Client: What surface does this nanobody cover on its target, a DUF6883 domain-containing protein from Phenylobacterium sp.?
Target sequence: MRLPKGELAIVDDRKVIDYLLSSTHPIGRHKAQVFKSALGLTAEGAFFFKDELRRAAIEGEAEITGQDAYGVRFRIDFQLTLNSKTAVIRSAWLSPATDQPPVFLTAFVV
Starting nanobody: DVQLQESGGGLVQAGGSLRLSCAASGSTLSDYYVGWWRQAPGKEREFVARIYGGRHIYLADSVKGRFTISIDSAENTLALQMNRLKPEDTAVYYCFALDDDPYWGQGTQVTVSS

Co-folded model of the target and the binder:
């Protein structure tokens, strides 16, 4: 299925730049190391990665992974090629119960 | 591995104020989807307020203009400032945080007397 209102999805800049792709974030640096080793993807590629996340939110196959009073959680796996390397990215999204646009939660290389 | 502990609930007269706090361990709240839900007796748990990525705030219509949500990054705590409280605000208030998995606090009782 598609992510509801996926074209309106919010991808927070700080989550991408300062967490997922940051070599110095106390928690996120471990994910950043994997993005770098698997794809050569670093903070310099943040706009590219945000665009790919937005494409995944619009076009990707969404799978429900849980729901409760907060809304519905979705997983979207998509293939990403950068620097002649290819990996599957697993992204997590929330579709809030409040009829607000979905939000990007996190991603990692599978 | 994320633990959430609410505090600041209690009994207050209508028109009064309370500040709820939620201390988090095992997470960085400013990187998460976090917020407050509440549940009155015999009702479903309902949304109150959330803050996403430490800056994207959304409040329920019933509390707009009266409640303020914020994160203290240095203390890693989520706060809910509740002003001009009404008896219909009486409920157990739950802290919520979401990364890959959802985490709920144990709740804190707020009772507003007329």
């Amino acid at each position: 299925m598609r992510l509801p209102k996926g074209e309106l999805a919010i991808v927070d800049d700080r989550k991408v730049i300062d967490y997922l792709l940051s070599s110095t974030h106390p928690i996120g640096r471990h994910k950043a190391q994997v993005f770098k080793s698997a794809l050569g993807l670093t903070a310099e590629g943040a706009f590219f990665f945000k665009d790919e996340l937005r494409r995944a939110a619009i076009e990707g196959e969404a799978e429900i992974t849980g729901q409760d009073a907060y809304g519905v959680r979705f997983r979207i796996d998509f293939q990403l090629t950068l620097n002649s390397k290819t990996a599957v990215i697993r992204s997590a999204w929330l579709s809030p119960a409040t009829d607000q646009p979905p939000v990007f939660l996190t991603a990692f290389v599978v | 591995d994320v633990q959430l502990q609410e505090s600041g609930g209690g009994l207050v007269q209508a028109g009064g104020s309370l500040r709820l706090s939620c201390a988090a361990s095992g997470s960085t709240l400013s990187d998460y989807y976090v917020g407050w839900w509440r549940q009155a007796p015999g009702k479903e748990r309902e949304f109150v307020a959330r803050i996403y990525g430490g800056r994207h705030i959304y409040l329920a219509d019933s509390v707009k203009g009266r409640f303020t949500i914020s994160i203290d990054s240095a203390e890693n705590t989520l706060a809910l400032q509740m002003n001009r409280l009404k008896p219909e605000d009486t409920a157990v208030y739950y802290c919520f945080a979401l990364d890959d998995d959802p985490y709920w606090g144990q709740g804190t009782q707020v009772t507003v007397s007329s």

Consultant: It covers target strand residues Arg73, Leu94 and Val103 to Leu105, helical Lys15 and Tyr19, and loops around Asp12, Tyr70 and Thr98. Numbering is sequential along each chain, not by antibody convention. All structures and binding effects here are computed, not measured.

Client: Take R55G with L98V. The binder's Arg55 forms a salt bridge with target Asp12, and its Leu98 rests against Arg73, Leu94 and Leu105. Does the target get a stronger partner?

Consultant: Yes, a stronger one is predicted, and it becomes the parent for further mutations. Gly55 makes no lasting contact and Val98 keeps only Leu105, but binder Asp99 gains target Lys31 and Thr106. Smaller valine may let CDR3 settle closer, though neither mutation is isolated.

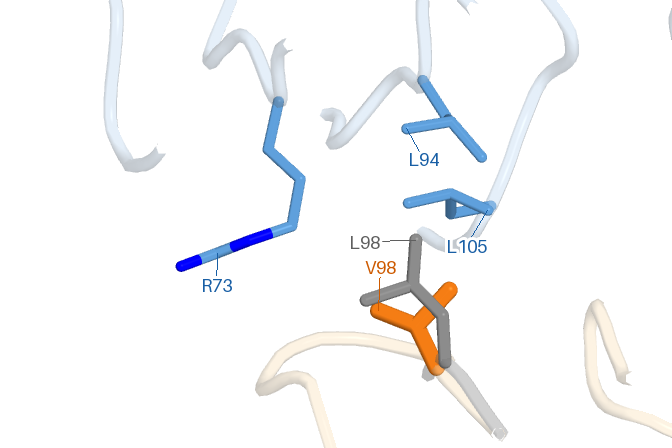
L98V beside target Arg73, Leu94 and Leu105, with the old side chain gray, the new one orange and target residues blue. Here and below, any dashes link polar atoms that lie close in one sampled model; the discussion ignores those that don't recur across predictions.

Client: Binder Gly53 grazes target Asp12. Is G53A enhancing, neutral or detrimental?

Consultant: Strongly detrimental, by prediction. Ala53 reaches Asp12, Arg14 and Lys15, but binder Tyr52 loses a hydrogen bond to Asp12's backbone, and Asp99 its bridge to Lys31. The methyl may shift this parent's fit.

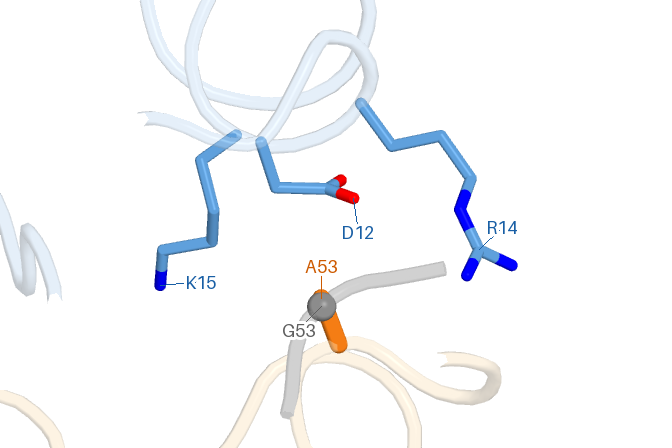
G53A with target Asp12, Arg14 and Lys15.

Client: Binder His56 hydrogen-bonds to Asp12, and Pro102 lies against Tyr70 and Arg73. Does H56K with P102E favour binding?

Consultant: It is predicted to disfavour binding heavily, with no reliable placement on the target. The new charges look complementary to Asp12 and Arg73, but may not replace the fit of two rings. Either mutation could be responsible.

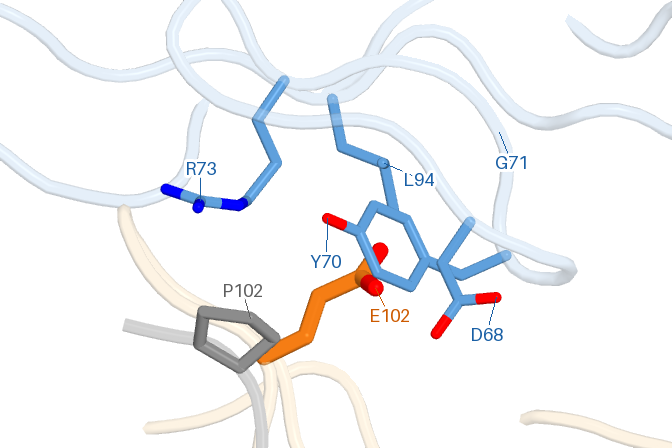
P102E, overlaid on the parent's pose, near target Tyr70 and Arg73.

Client: How does Y32E change affinity? Binder Tyr32 only brushes target Lys15.

Consultant: It probably leaves affinity unchanged in the model, so the parent stays. Glu32 is equally peripheral, while binder Asp100 takes over the Lys31 bridge from Asp99.

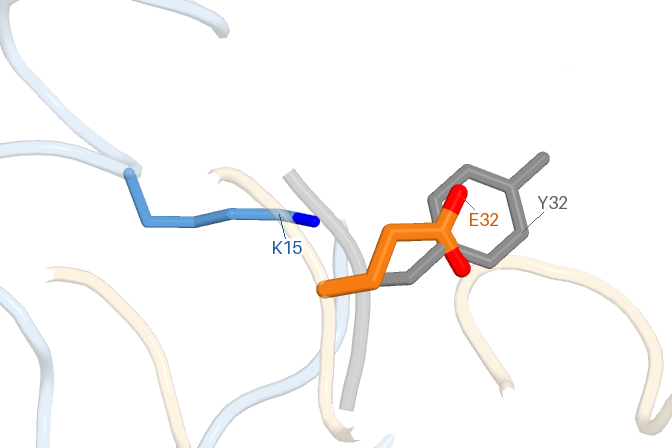
Y32E beside target Lys15.

Client: Binder Asp31 hydrogen-bonds with Lys15 and His25 and touches Tyr19, while Val98 meets Leu105. Is D31N with V98F an improvement or a regression?

Consultant: A large predicted regression, without a dependable pose. Asparagine removes a charge near Lys15 and phenylalanine could crowd Leu105, but their effects can't be separated.

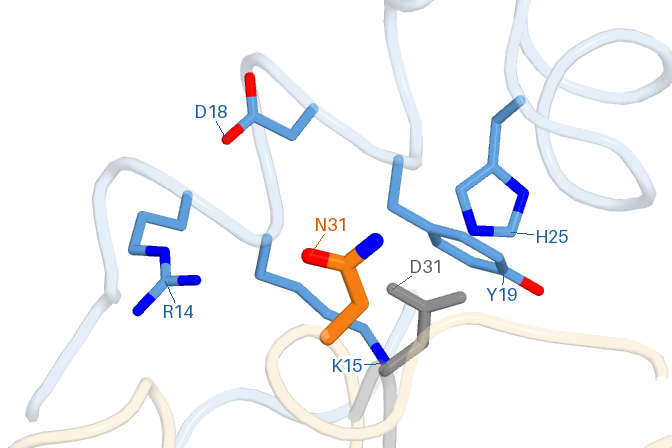
D31N near target Lys15, Tyr19 and His25.

Client: Is V98D with P102D a stronger binder? Val98 contacts the target's Leu105, and Pro102 its Tyr70 and Arg73.

Consultant: No, it is predicted to be far weaker, and its pose is uncertain. Burying carboxylates against leucine and tyrosine is probably costly, even with Arg73 nearby.

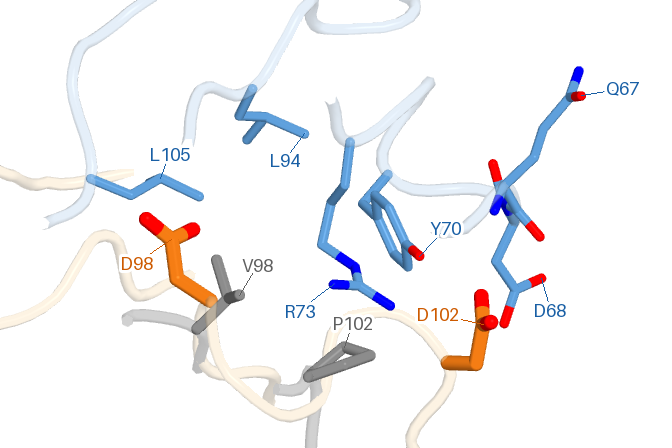
V98D and P102D, overlaid on the parent's pose, near target Tyr70, Arg73, Leu94 and Leu105.

Client: Does V98A alone, at that Leu105 contact, give the target a stronger partner?

Consultant: No, a much weaker one is expected, with no convincing pose. Alanine is presumably too small to fill the space against Leu105.

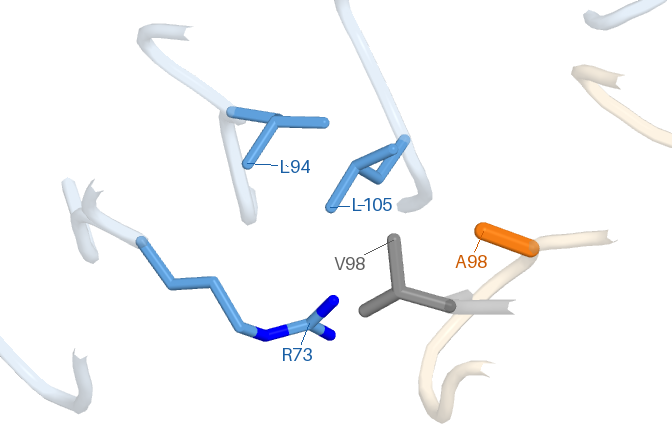
V98A with target Arg73, Leu94 and Leu105.

Client: Binder Phe96 sits against target Tyr70. How would you classify F96Q?

Consultant: As severely detrimental in the prediction, which cannot place the mutant reliably. Flexible, polar glutamine probably cannot replace a nonpolar ring there.

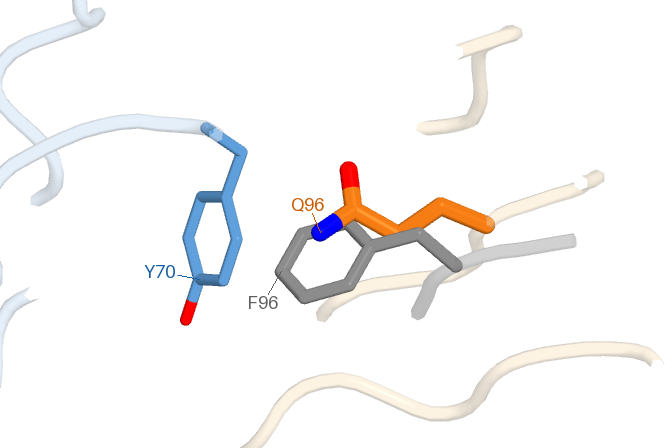
F96Q beside target Tyr70.

Client: What about F96Y with D99A? Besides Phe96 on Tyr70, this involves binder Asp99, which bridges to Lys15 and Lys31 and touches Thr106. Is binding favoured?

Consultant: It is strongly disfavoured in the model, and no trustworthy pose emerges. Alanine cannot pair with either lysine, and tyrosine's hydroxyl may fit poorly. Either could explain it.

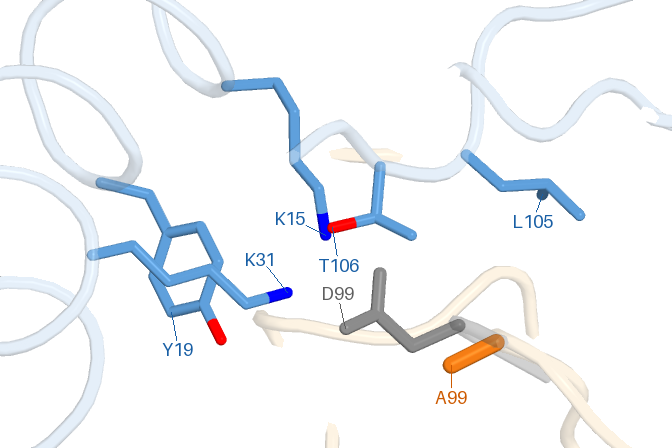
D99A among target Lys15, Tyr19, Lys31 and Thr106.

Client: Neither Gly55 nor Asp101 of the binder holds a steady target contact. How does G55R with D101E change affinity?

Consultant: It probably raises affinity, by prediction, and this mutant is the new parent. Arg55 regains the Asp12 bridge despite nearby, like-charged Arg14, while Glu101 merely skims Arg73. Binder Asp99 gains Tyr19, and Asp100 trades its hydrogen bond to Arg73 for a bridge to Lys31. Better charge pairing is plausible, though the mutations share the credit.

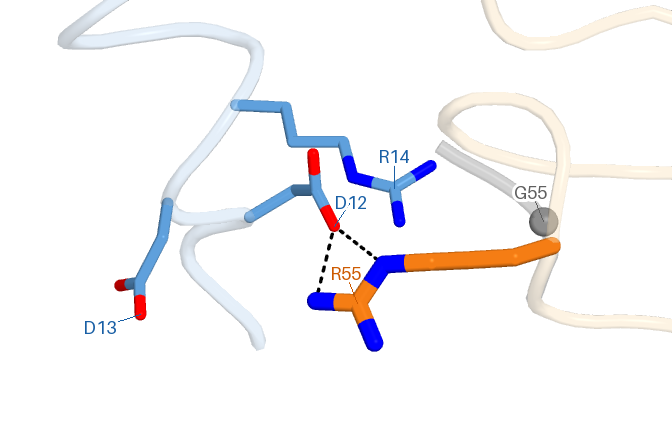
G55R near target Asp12, Asp13 and Arg14.

Client: Is F96H, changing the ring against target Tyr70, an improvement or a regression?

Consultant: A steep predicted regression, lacking a reliable pose. Together with glutamine and tyrosine, it suggests this site dislikes added polarity, even in a ring.

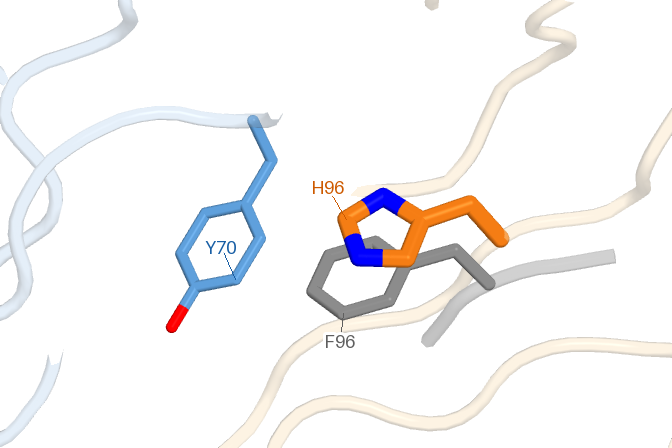
F96H beside target Tyr70.

Client: Binder Tyr33 rests on Leu94 and Val103, and Val98 on Leu105. Is Y33F with V98I stronger?

Consultant: No, the prediction is much weaker. Phe33 adds target Pro96, and Ile98 adds Tyr70 and Arg73, but binder His56 lets go of Asp12 and Asp100 of Lys31. The extra packing may pull polar partners apart.

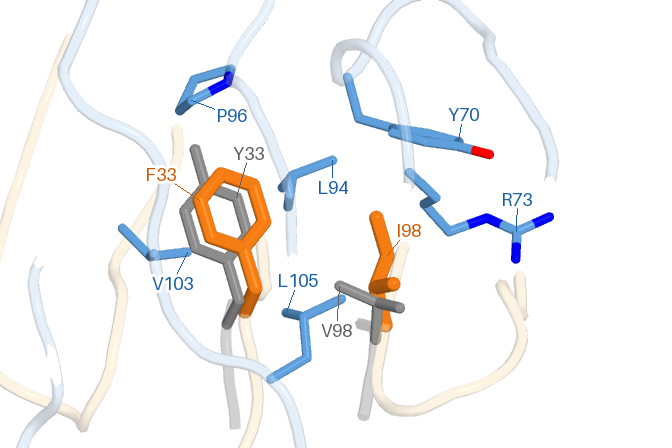
Y33F and V98I among target Tyr70, Arg73, Leu94, Pro96, Val103 and Leu105.

Client: Suppose Y33F, on Leu94 and Val103, comes instead with S27G, where binder Ser27 grazes target Ile27. Is that a stronger partner?

Consultant: No, a far weaker one by computation. Gly27 has no stable contact, Phe33 again adds Pro96, and binder Trp37 loses its hydrogen bond to Ala69's backbone. Tyr33's hydroxyl may matter, although Y33F never appears alone.

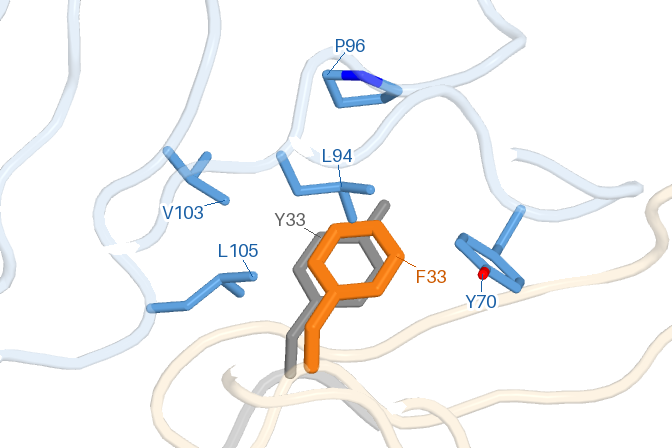
Y33F with target Leu94, Pro96 and Val103.

Client: Binder Val98 touches Leu105, and Asp100 pairs with Lys31. Is V98L with D100G enhancing, neutral or detrimental?

Consultant: Very detrimental, according to the model. Leu98 recovers Arg73 and Leu94, and Gly100's backbone bonds to Arg73, but both bridges to Lys31 disappear. Added bulk, lost charge or a looser loop could be the cause.

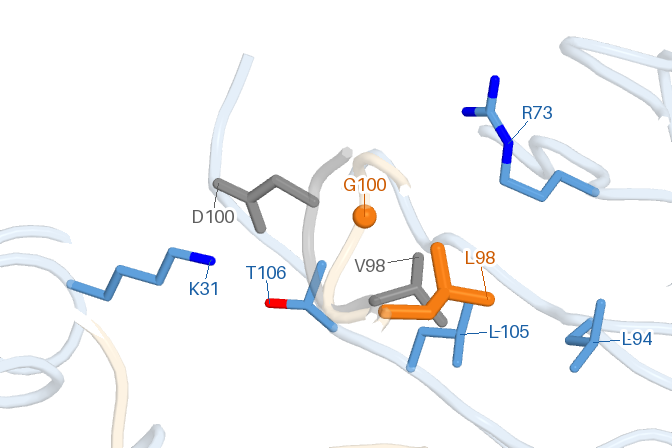
V98L and D100G near target Lys31, Arg73, Leu94 and Leu105.

Client: In the current parent, Gly53 still just grazes target Asp12. Does G53A favour or disfavour binding here?

Consultant: It favours binding in the prediction and is carried forward. Ala53 nestles against Asp12, while binder Tyr52 gains Lys15 and Asp31 packs against His25. Tyr52 again loses its bond to Asp12's backbone, but the Lys31 bridges survive. This parent differs from the earlier one by Arg55 and Glu101, so perhaps Arg55 steadies CDR2 enough to accommodate the methyl.

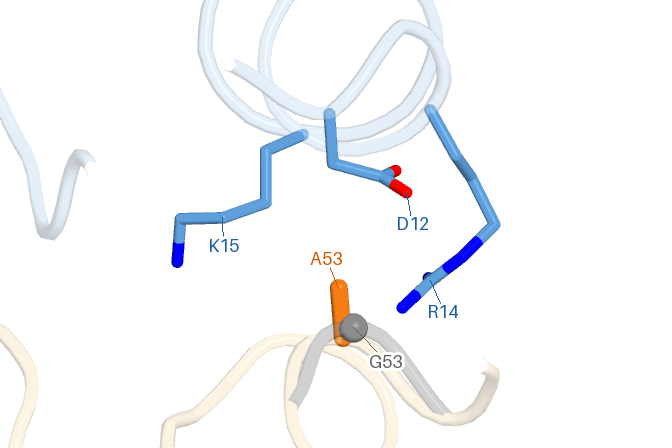
G53A with target Asp12, Arg14 and Lys15.

Client: How does P102I change affinity, given that binder Pro102 lies against Tyr70 and Arg73?

Consultant: It probably lowers the modelled affinity sharply. Ile102 keeps only Tyr70, and binder Trp37 loses its hydrogen bond to Ala69. Since mutants carrying glutamate or aspartate here also fare badly, proline's shaping of CDR3 may matter more than hydrophobicity.

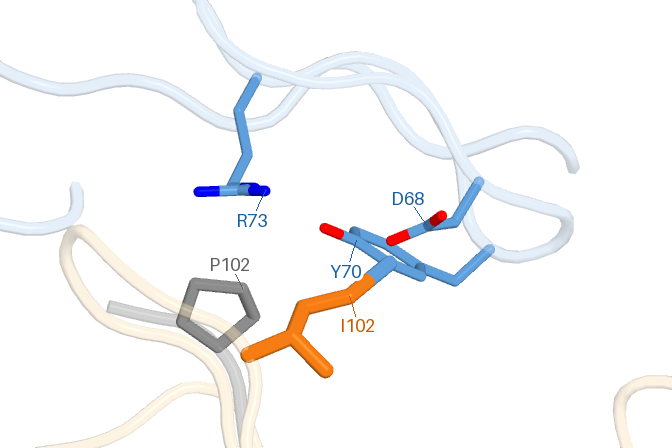
P102I near target Asp68, Tyr70 and Arg73.

Client: Which design is best overall?

Consultant: The one carrying G53A, L98V and D101E, with Arg55 restored. It is predicted to bind far better than the start, with a confidently modelled interface.
Final sequence: DVQLQESGGGLVQAGGSLRLSCAASGSTLSDYYVGWWRQAPGKEREFVARIYAGRHIYLADSVKGRFTISIDSAENTLALQMNRLKPEDTAVYYCFAVDDEPYWGQGTQVTVSS

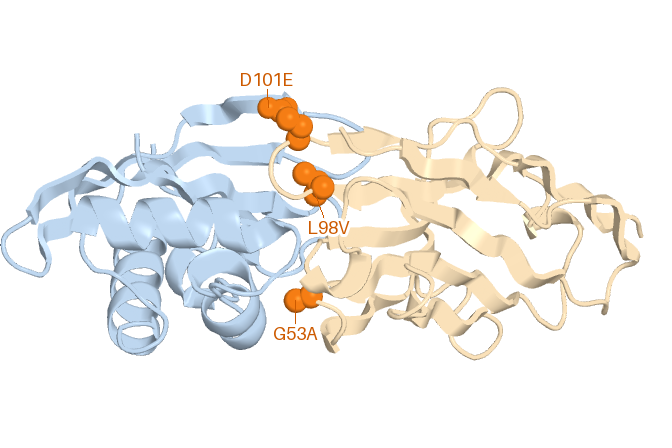
The final complex, with the target pale blue, the binder pale orange and side chains that differ from the start as orange spheres.

Client: So what does this target want from a binder?

Consultant: The predictions favor closely fitted nonpolar contacts: binder Phe96 and Pro102 on target Tyr70, Val98 on Leu105, and Tyr33 on Leu94 and Val103. Around them, they favor acidic Asp99 and Asp100 facing the target's lysines, Asp31 by His25, and Tyr52, Arg55 and His56 around Asp12. Ala53 helps only in the parent with Arg55 and Glu101. Framework Trp37 and Trp104 hold the target's Asp68 to Tyr70 loop, while position 32 tolerates glutamate.

They argue against polar replacements at 96, replacing Pro102 and shrinking Val98. Larger or charged residues at 98 also look unpromising, though they appear only alongside other mutations. Above all, avoid chasing extra contacts at the expense of existing salt bridges and hydrogen bonds.